Mutating a minibinder against a BTB/POZ domain protein

The target was a BTB/POZ domain protein from Metarhizium acridum, possibly a single domain of it.

Target sequence: MVHAPCEARLQISEARRSGQFSDLTFVCGGQQIPAHRIIVCPQSPVIHAACIGPYREQETGIYEIKDVSFDIVRQMVEYLYTGQYEVPSPQEPDDEEKRDAISPLVFHARMFDIADTYLIKGLQSLSMANFKESVRRDLDNLVESVRERTVRHLDSSAEEVFDEITDQIPNFTKDILSSVLHEPILGRCSHCGYDKLVPVVPLQCRCKACGKGGASSL

Starting binder sequence: SREWLYELIKEVLKDYFPEKIQKLILEEINDDSLTDEEVVKKVKGLMAFVIEFGEEAFIKFINN

Computed backbone of the complex, before any changes:
């Protein structure tokens, strides 16, 4: 069970968004996130040392983060204030330049990396737990897909895993092909009962572009 | 270096497989030419392989 933010942390989170009383600014890729040293520094010995040392960060209140995407930095800051983070939606990015969404697995791994860099122990633990859950979910889906797939239609995620396995094991590919050739094609027959799958003989190809029958395979 | 990703993957593998299988999977993904996305895809594929086809089949796979 993850920790829910307390009411005081939620109110401070709203002050962060407005910029009230901010004494620290993260800069990442030309974008800025105002923050508060009293929230950030106790959670990161690395950022703490930069803020209280006789260096530029103490004077300016600016902490530059290089070679990390803005989405990762934004979620690190969200964690610092609320104790949680979320993977941005991969289907509808806010910026057209980020059309290639990072998978949830890699996002959690990147969150672990930034937490390790700045020694944010709570974020290390949370991102590890999120990574483990994401792996478990993907494995459950992949194993289920292998058991229930039909010859014609692998989902893209299972297809990518299958392709990698088959590229690396020539004899495995041969064994899989043999298994596929012995498996019957399943379909629905109104005479046998529409509610159950029965072995069928394919007579015509269905067009993938429009979904209609009558396509030639040759 | 990618040591942070391998540490994370090692912790995941401990939940699923005995140490012998963990080491074999970690050796297979130890390739600096792969992107982070390619590493996680490969680890998922290897894990799914062991789960579905068993450890003996996996060991034969990596020894070829």
């Amino acid at each position: 069970m993850v920790h829910a933010p307390c009411e005081a942390r939620l109110q401070i989170s709203e002050a962060r968004r407005s910029g009230q009383f901010s004494d620290l600014t993260f800069v990442c890729g030309g974008q800025q996130i105002p923050a508060h040293r009293i929230i950030v520094c106790p959670q990161s010995p690395v950022i703490h040392a930069a803020c209280i040392g006789p260096y530029r960060e103490q004077e300016t209140g600016i902490y530059e983060i290089k070679d990390v995407s803005f989405d990762i930095v934004r979620q690190m800051v969200e964690y610092l204030y609320t104790g949680q983070y979320e993977v941005p939606s991969p289907q509808e990015p806010d910026d057209e330049e980020k059309r290639d969404a990072i998978s949830p697995l890699v996002f959690h791994a990147r969150m672990f990396d930034i937490a390790d860099t700045y020694l944010i122990k709570g974020l290390q633990s949370l991102s590890m737990a999120n990574f483990k859950e994401s792996v478990r979910r993907d494995l459950d889906n992949l194993v289920e897909s292998v058991r229930e797939r039909t010859v014609r239609h692998l989902d893209s995620s299972a297809e990518e895993v299958f392709d990698e396995i088959t590229d690396q094991i020539p004899n495995f590919t041969k064994d899989i092909l043999s298994s596929v050739l012995h498996e019957p094609i399943l379909g629905r027959c109104s005479h046998c009962g529409y509610d159950k799958l029965v072995p069928v003989v394919p007579l015509q190809c269905r067009c993938k572009a429009c979904g209609k029958g009558g396509a030639s395979s040759l | 270096s990618r040591e942070w990703l391998y540490e994370l993957i090692k912790e995941v593998l401990k939940d699923y497989f005995p140490e012998k299988i963990q080491k074999l999977i970690l050796e297979e993904i130890n390739d600096d030419s792969l992107t982070d996305e390619e590493v996680v895809k490969k680890v998922k594929g290897l894990m799914a392989f062991v789960i579905e086809f068993g450890e003996e089949a996996f060991i034969k796979f990596i020894n070829n």

All structures and binding outcomes described here are computational predictions, not assay results.

1. The first mutation was A48S, in the binder's third helix, where Ala48 packed against target Leu142. Compared with the starting design, the variant was predicted to bind less well, and it was dropped. It could not be placed on the target with confidence, so its contacts are unknown. Serine probably suffered from bringing a hydroxyl group, which needs a hydrogen-bonding partner, up against a nonpolar side chain.

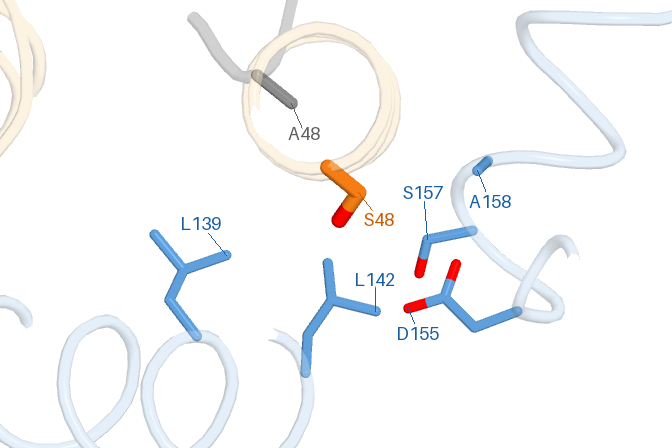
A48S near target Leu139 and Leu142, with the old side chain in gray, the new one in orange and target residues in blue. In every panel, a dashed line is a polar contact in that particular model; only those that persist from model to model count as bonds in the text.

2. In the binder's first helix, E7I replaced a glutamate that lay against target Phe112. The prediction suggested much better binding, and this variant became the current lead. Ile7 itself only grazed Phe112, while binder Trp4 gained a hydrogen bond to target Asp113 and binder Asp36 began to pack on target Val106. Removing a charge beside an aromatic ring may have helped the binder settle, although the contacts at position 7 do not explain so large a gain.

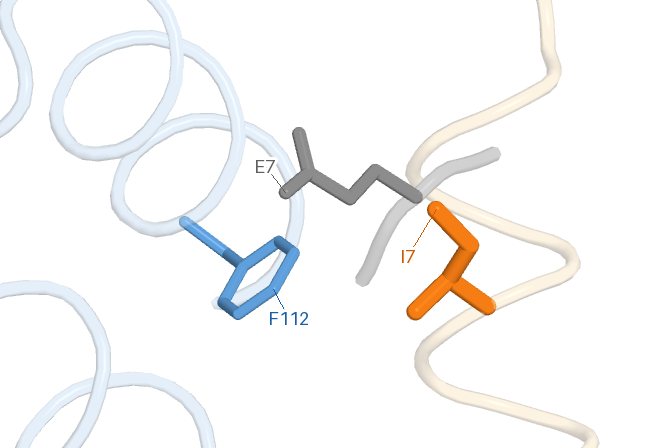
E7I beside target Phe112.

3. This variant combined D15N, E37K and E52N. Binder Asp15 and Glu52 formed salt bridges with target Lys132 and Arg147, and Glu52 also touched Val146. Binder Glu37 hydrogen-bonded to target Ser103, including its backbone, and packed on Val106. Together, the mutations appeared to disfavor binding strongly in the model and were discarded. No reliable binding position emerged. Neutralizing two acids and reversing a third plausibly removed several polar anchors at once, but their separate costs are unknown.

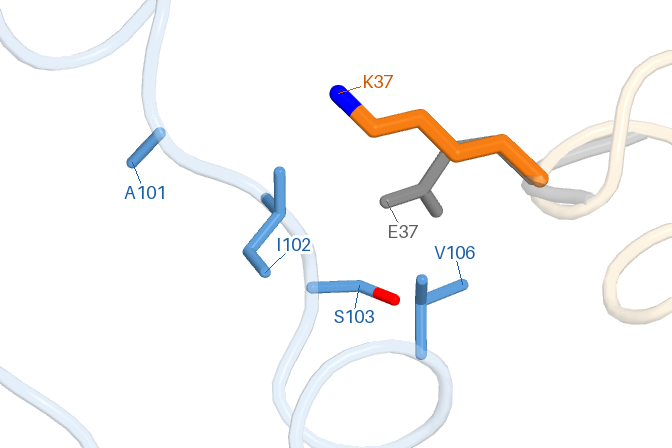
E37K near target Ile102, Ser103 and Val106, with the variant laid onto the earlier design's pose.

4. F61Y added a hydroxyl to a ring in the binder's fourth helix that only brushed target Asp175. With it, the binder was predicted to bind about as tightly, so the current lead stood. Tyr61 packed on target Phe172 and Ile176, while binder Ile51 lost contact with target Val143. The gain and loss may have offset each other.

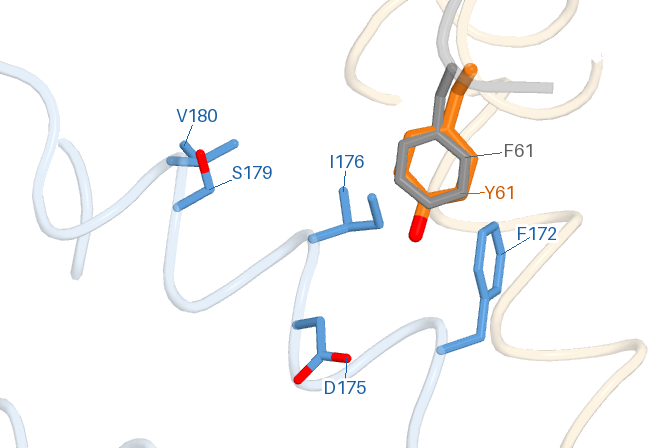
F61Y near target Phe172, Asp175 and Ile176.

5. F49Y made the same substitution in the third helix, where binder Phe49 had slight contact with target Leu177. The computed result was an improvement, and the variant became the current lead. Tyr49 packed on target Phe172 and Asp175 and hydrogen-bonded to Asp175. Binder Phe53 also came to rest on Asp175, and binder Lys44 gained a salt bridge with target Glu164. Tyrosine likely suited this spot by offering a ring to an aromatic neighbor and a hydroxyl to an acidic one.

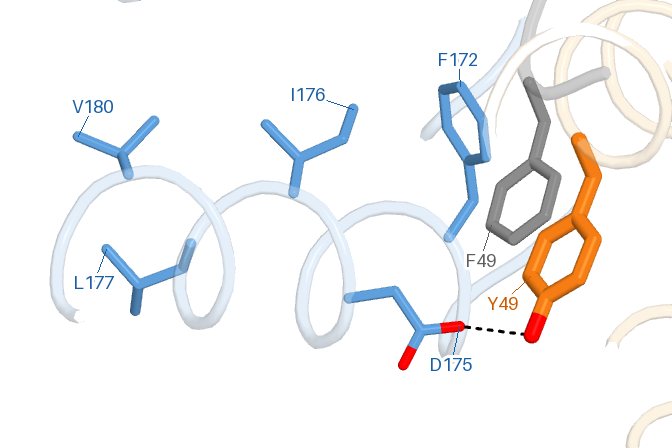
F49Y near target Phe172, Asp175 and Leu177.

6. One helical turn along, F53Y altered the binder ring now resting on target Asp175. Its predicted binding was judged worse than the current lead's, and it was set aside. Tyr53 left Asp175 and barely reached target Phe172. Binder Leu46 and Glu52 also lost their packing on target Ile169 and Val146, respectively. The hydroxyl apparently disturbed the local fit without finding a partner, even with an acid nearby.

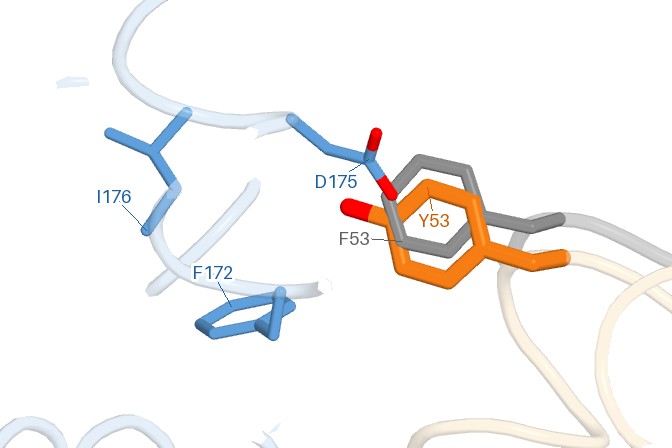
F53Y near target Phe172, Asp175 and Ile176.

7. E37Q removed the charge from binder Glu37, which hydrogen-bonded to target Ser103 and packed on Ile102, Ser103 and Val106. Modelling suggested poorer binding, and glutamate was retained. Gln37 still touched Val106, but its hydrogen bonds went to the backbone of target Asp100 and Ala101. A carboxylate accepts hydrogen bonds more strongly than an amide, which may explain why the new bonds did not make up for the old.

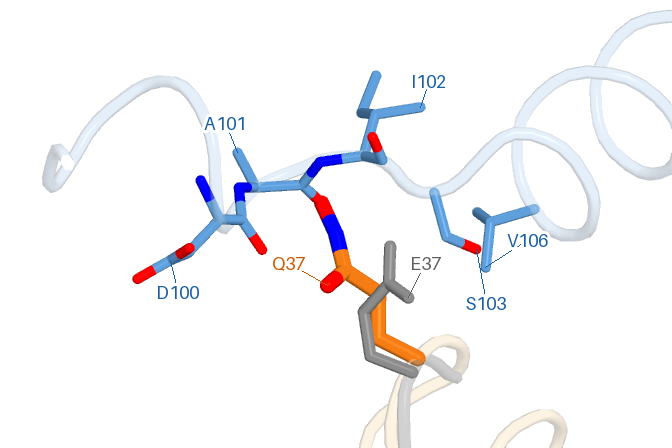
E37Q beside target residues Asp100 to Ser103 and Val106.

8. L8R changed a first-helix leucine nestled among target Ala109, Phe112, Met128 and Phe131. Taken on its own, it was predicted to disfavor binding strongly and was rejected. Arg8 kept the other neighbors but lost Met128. Although binder Glu52 gained packing on target Arg147, binder Leu5 and Ile9 came away from Phe131, and Trp4 lost its hydrogen bond to target Asp113. A bulky, charged group in this hydrophobic patch probably unseated the helix.

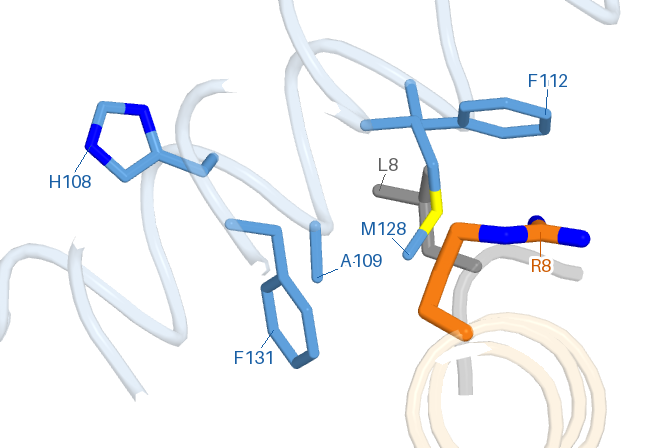
L8R among target Ala109, Phe112, Met128 and Phe131.

9. L34I, L46M and the reversion Y49F were made together. Binder Leu34, in a loop, had no lasting target contact, Leu46 packed on target Ile169, and Tyr49 engaged target Phe172 and Asp175. The binder was then expected to bind less tightly, and none was kept. The binder shifted, leaving Ile34 still out of contact, Met46 grazing Ile169 and Phe49 on target Leu177. Binder Phe61 moved from target Ile169 to Leu177 and Val180, and the Lys44 and Phe53 contacts gained with F49Y disappeared. Losing the tyrosine's hydrogen bond may have contributed, though it was not isolated here.

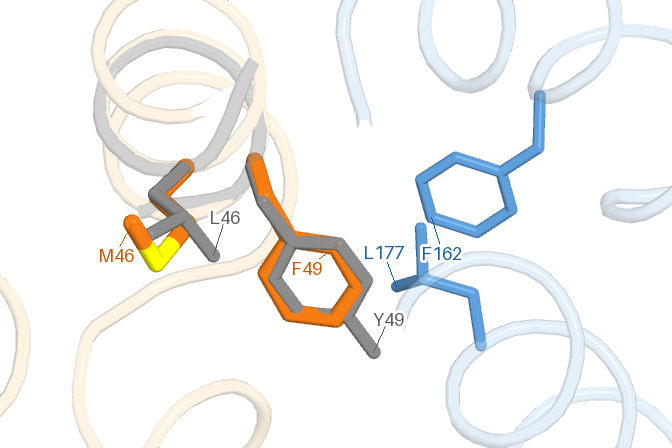
Y49F and L46M with target Phe162 and Leu177, the old binder laid onto the new pose.

10. E11N shortened and neutralized a first-helix glutamate that packed on target Met128. The computed result was essentially no change, and the current lead stayed. Asn11 touched the same methionine, suggesting that this contact needed neither the charge nor the length of glutamate.

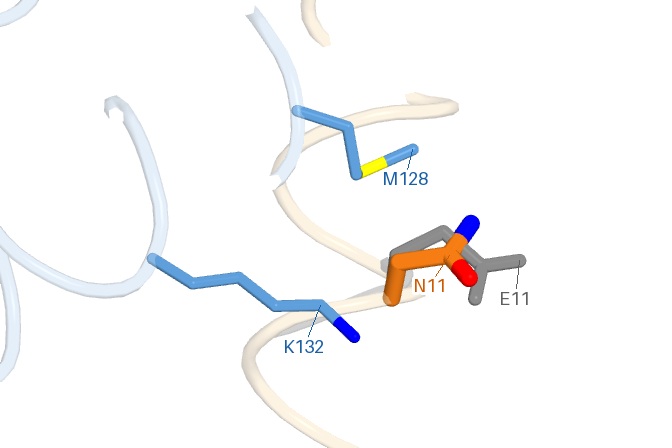
E11N near target Met128 and Lys132.

11. This variant joined E38L and K42Y with Y49F. In the third helix, binder Glu38 and Lys42 skimmed target Gln168, and Lys42 also Ile169, while Tyr49 was hydrogen-bonded to target Asp175. Predicted binding was judged worse, and the set was dropped. The binder shifted, and none of the new side chains held steady contact with the target. Binder Lys44, Leu46 and Phe53 lost target Glu164, Ile169 and Asp175, respectively. This again fitted an anchoring role for Tyr49, though the other mutations could share the blame.

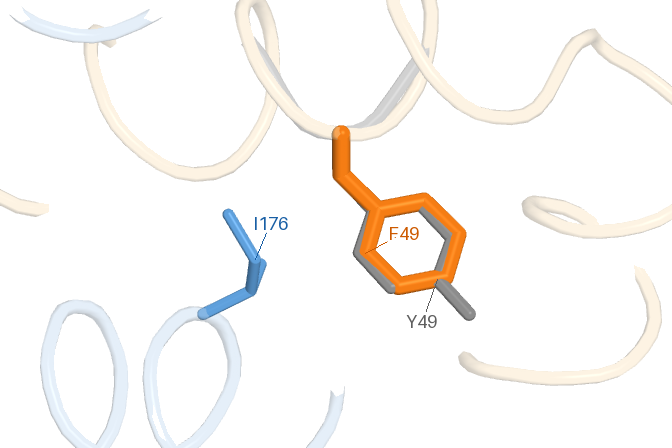
Y49F with target Ile176, the old binder laid onto the new pose.

12. F61N removed the ring of binder Phe61, which in the current lead packed on target Ile169 and Asn171. The prediction suggested roughly unchanged binding, and the mutation was not adopted. Asn61 traded that packing for a hydrogen bond to target Asp175. Considered alongside F61Y, this implied a tolerant position with more than one way to meet the target.

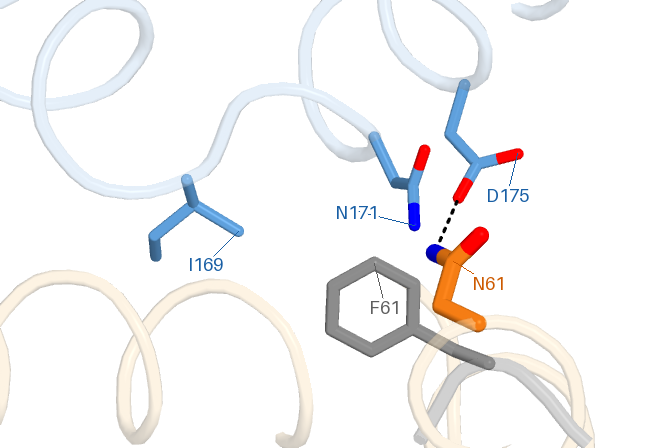
F61N near target Ile169, Asn171 and Asp175.

13. V40R replaced a third-helix valine that sat against target Leu105 and Val106. By itself, it appeared highly unfavorable to predicted binding and was discarded. The model found no dependable placement for this binder. As at position 8, a long, charged side chain was probably a poor match for a close-packed nonpolar site.

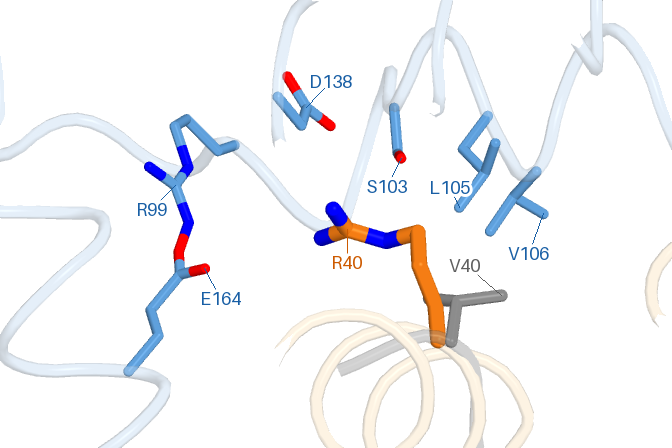
V40R near target Leu105, Val106 and Asp138.

14. D36W, K42S and F53R all fell in the third helix. Binder Asp36 packed on target Val106 and formed a salt bridge with Arg110, Lys42 skimmed target Gln168 and Ile169, and Phe53 rested on target Asp175. With these mutations, the binder was predicted to bind far less tightly, and all were rejected. In a shifted arrangement, Trp36 packed on target Val106, Ala109 and Arg110 without the salt bridge, Ser42 grazed target Pro170 and Thr173, and Arg53 had no stable partner. Binder Leu5 and Ile9 left target Phe131, and Glu37 lost its bond to the backbone of target Ser103. The tryptophan's packing seemingly could not offset these losses, which cannot be assigned to any one mutation.

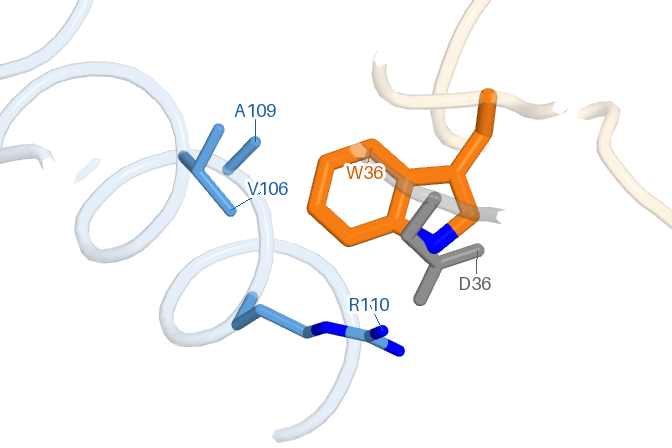
D36W beside target Val106, Ala109 and Arg110.

15. K44M replaced a third-helix lysine that packed on target Leu105 and Asp138 and formed salt bridges with Asp138 and Glu164. The computed result was about level with the current lead, which was kept. Met44 gave up the salt bridges but added packing on target Val135 and Leu139, while binder Ile9 lost target Phe131. Hydrophobic contact apparently compensated for the lost charge pairing.

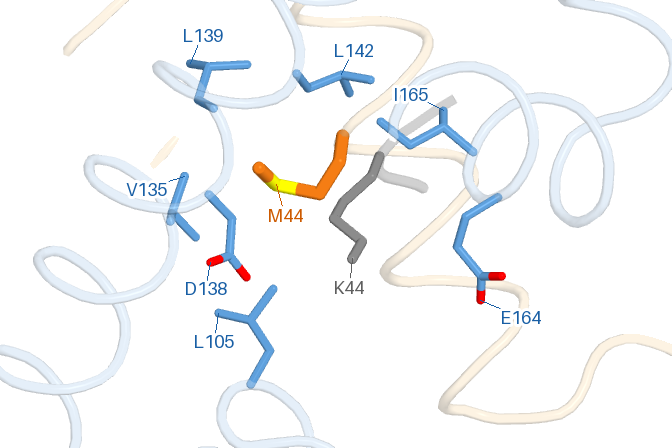
K44M near target Leu105, Val135, Asp138, Leu139 and Glu164.

16. W4M, K44L and F61Y were combined. Binder Trp4 packed on and hydrogen-bonded to target Asp113, Lys44 lay on target Leu105 and paired with Asp138 and Glu164, and Phe61 rested on target Ile169 and Asn171. Predicted binding was judged better, and this variant became the current lead. Met4 packed on target Phe112, Asp113 and Asp116, while the backbone of binder Ser1 now hydrogen-bonded to Asp113. Leu44 contacted target Leu105, Val135, Asp138 and Leu139, Tyr61 kept its predecessor's neighbors, and binder Glu52 added packing on target Arg147. Better nonpolar packing may explain the gain, but no single mutation can be credited. W4M and K44L were never tried alone, and F61Y had been neutral in an earlier lead.

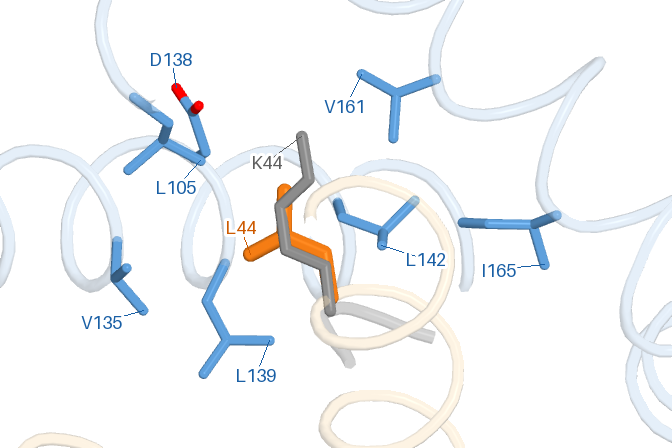
K44L near target Leu105, Val135, Asp138 and Leu139.

The best design overall carried W4M, E7I, K44L, F49Y and F61Y. It had a confidently modelled interface and was predicted to bind far better than the starting design.

Final binder sequence: SREMLYILIKEVLKDYFPEKIQKLILEEINDDSLTDEEVVKKVLGLMAYVIEFGEEAFIKYINN

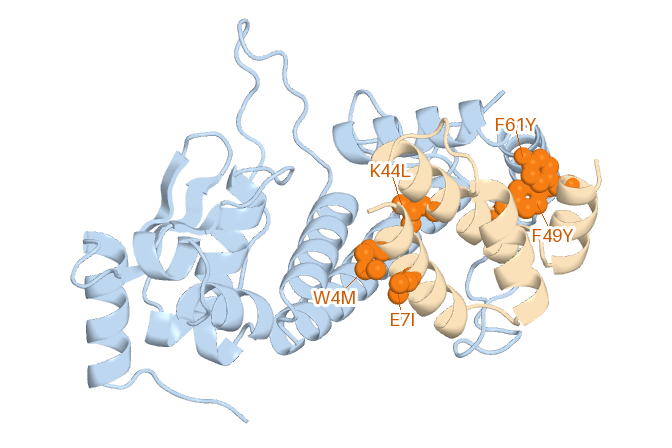
The final complex, with the target in pale blue, the binder in pale orange and the side chains that differ from the start as orange spheres.

For this target, the predictions favor a nonpolar center held by a few well-placed polar contacts. On the binder's first helix, they favor isoleucine over glutamate at position 7, beside target Phe112, and leucine at position 8, against target Ala109, Phe112, Met128 and Phe131. On the third helix, they favor compact nonpolar residues, with Val40 against target Leu105 and Val106 and Ala48 against target Leu142. Binder Val12, Met47 and Ile51 cover the hydrophobic stretch from target Phe131 to Val143, though they were never varied.

The best-supported polar contacts are binder Glu37 with target Ser103 and binder Tyr49 with target Asp175, with phenylalanine preferred at nearby binder position 53. The salt bridges from binder Asp15, Asp36 and Glu52 to target Lys132, Arg110 and Arg147 look worth keeping, but they were removed only alongside other mutations. Binder positions 11, 44 and 61 allow more freedom, and position 44 accepts a hydrophobic side chain in place of its salt bridges. The predictions argue against arginine at binder positions 8 and 40, an added hydroxyl at 48 or 53, and loss of the negative charge at 37.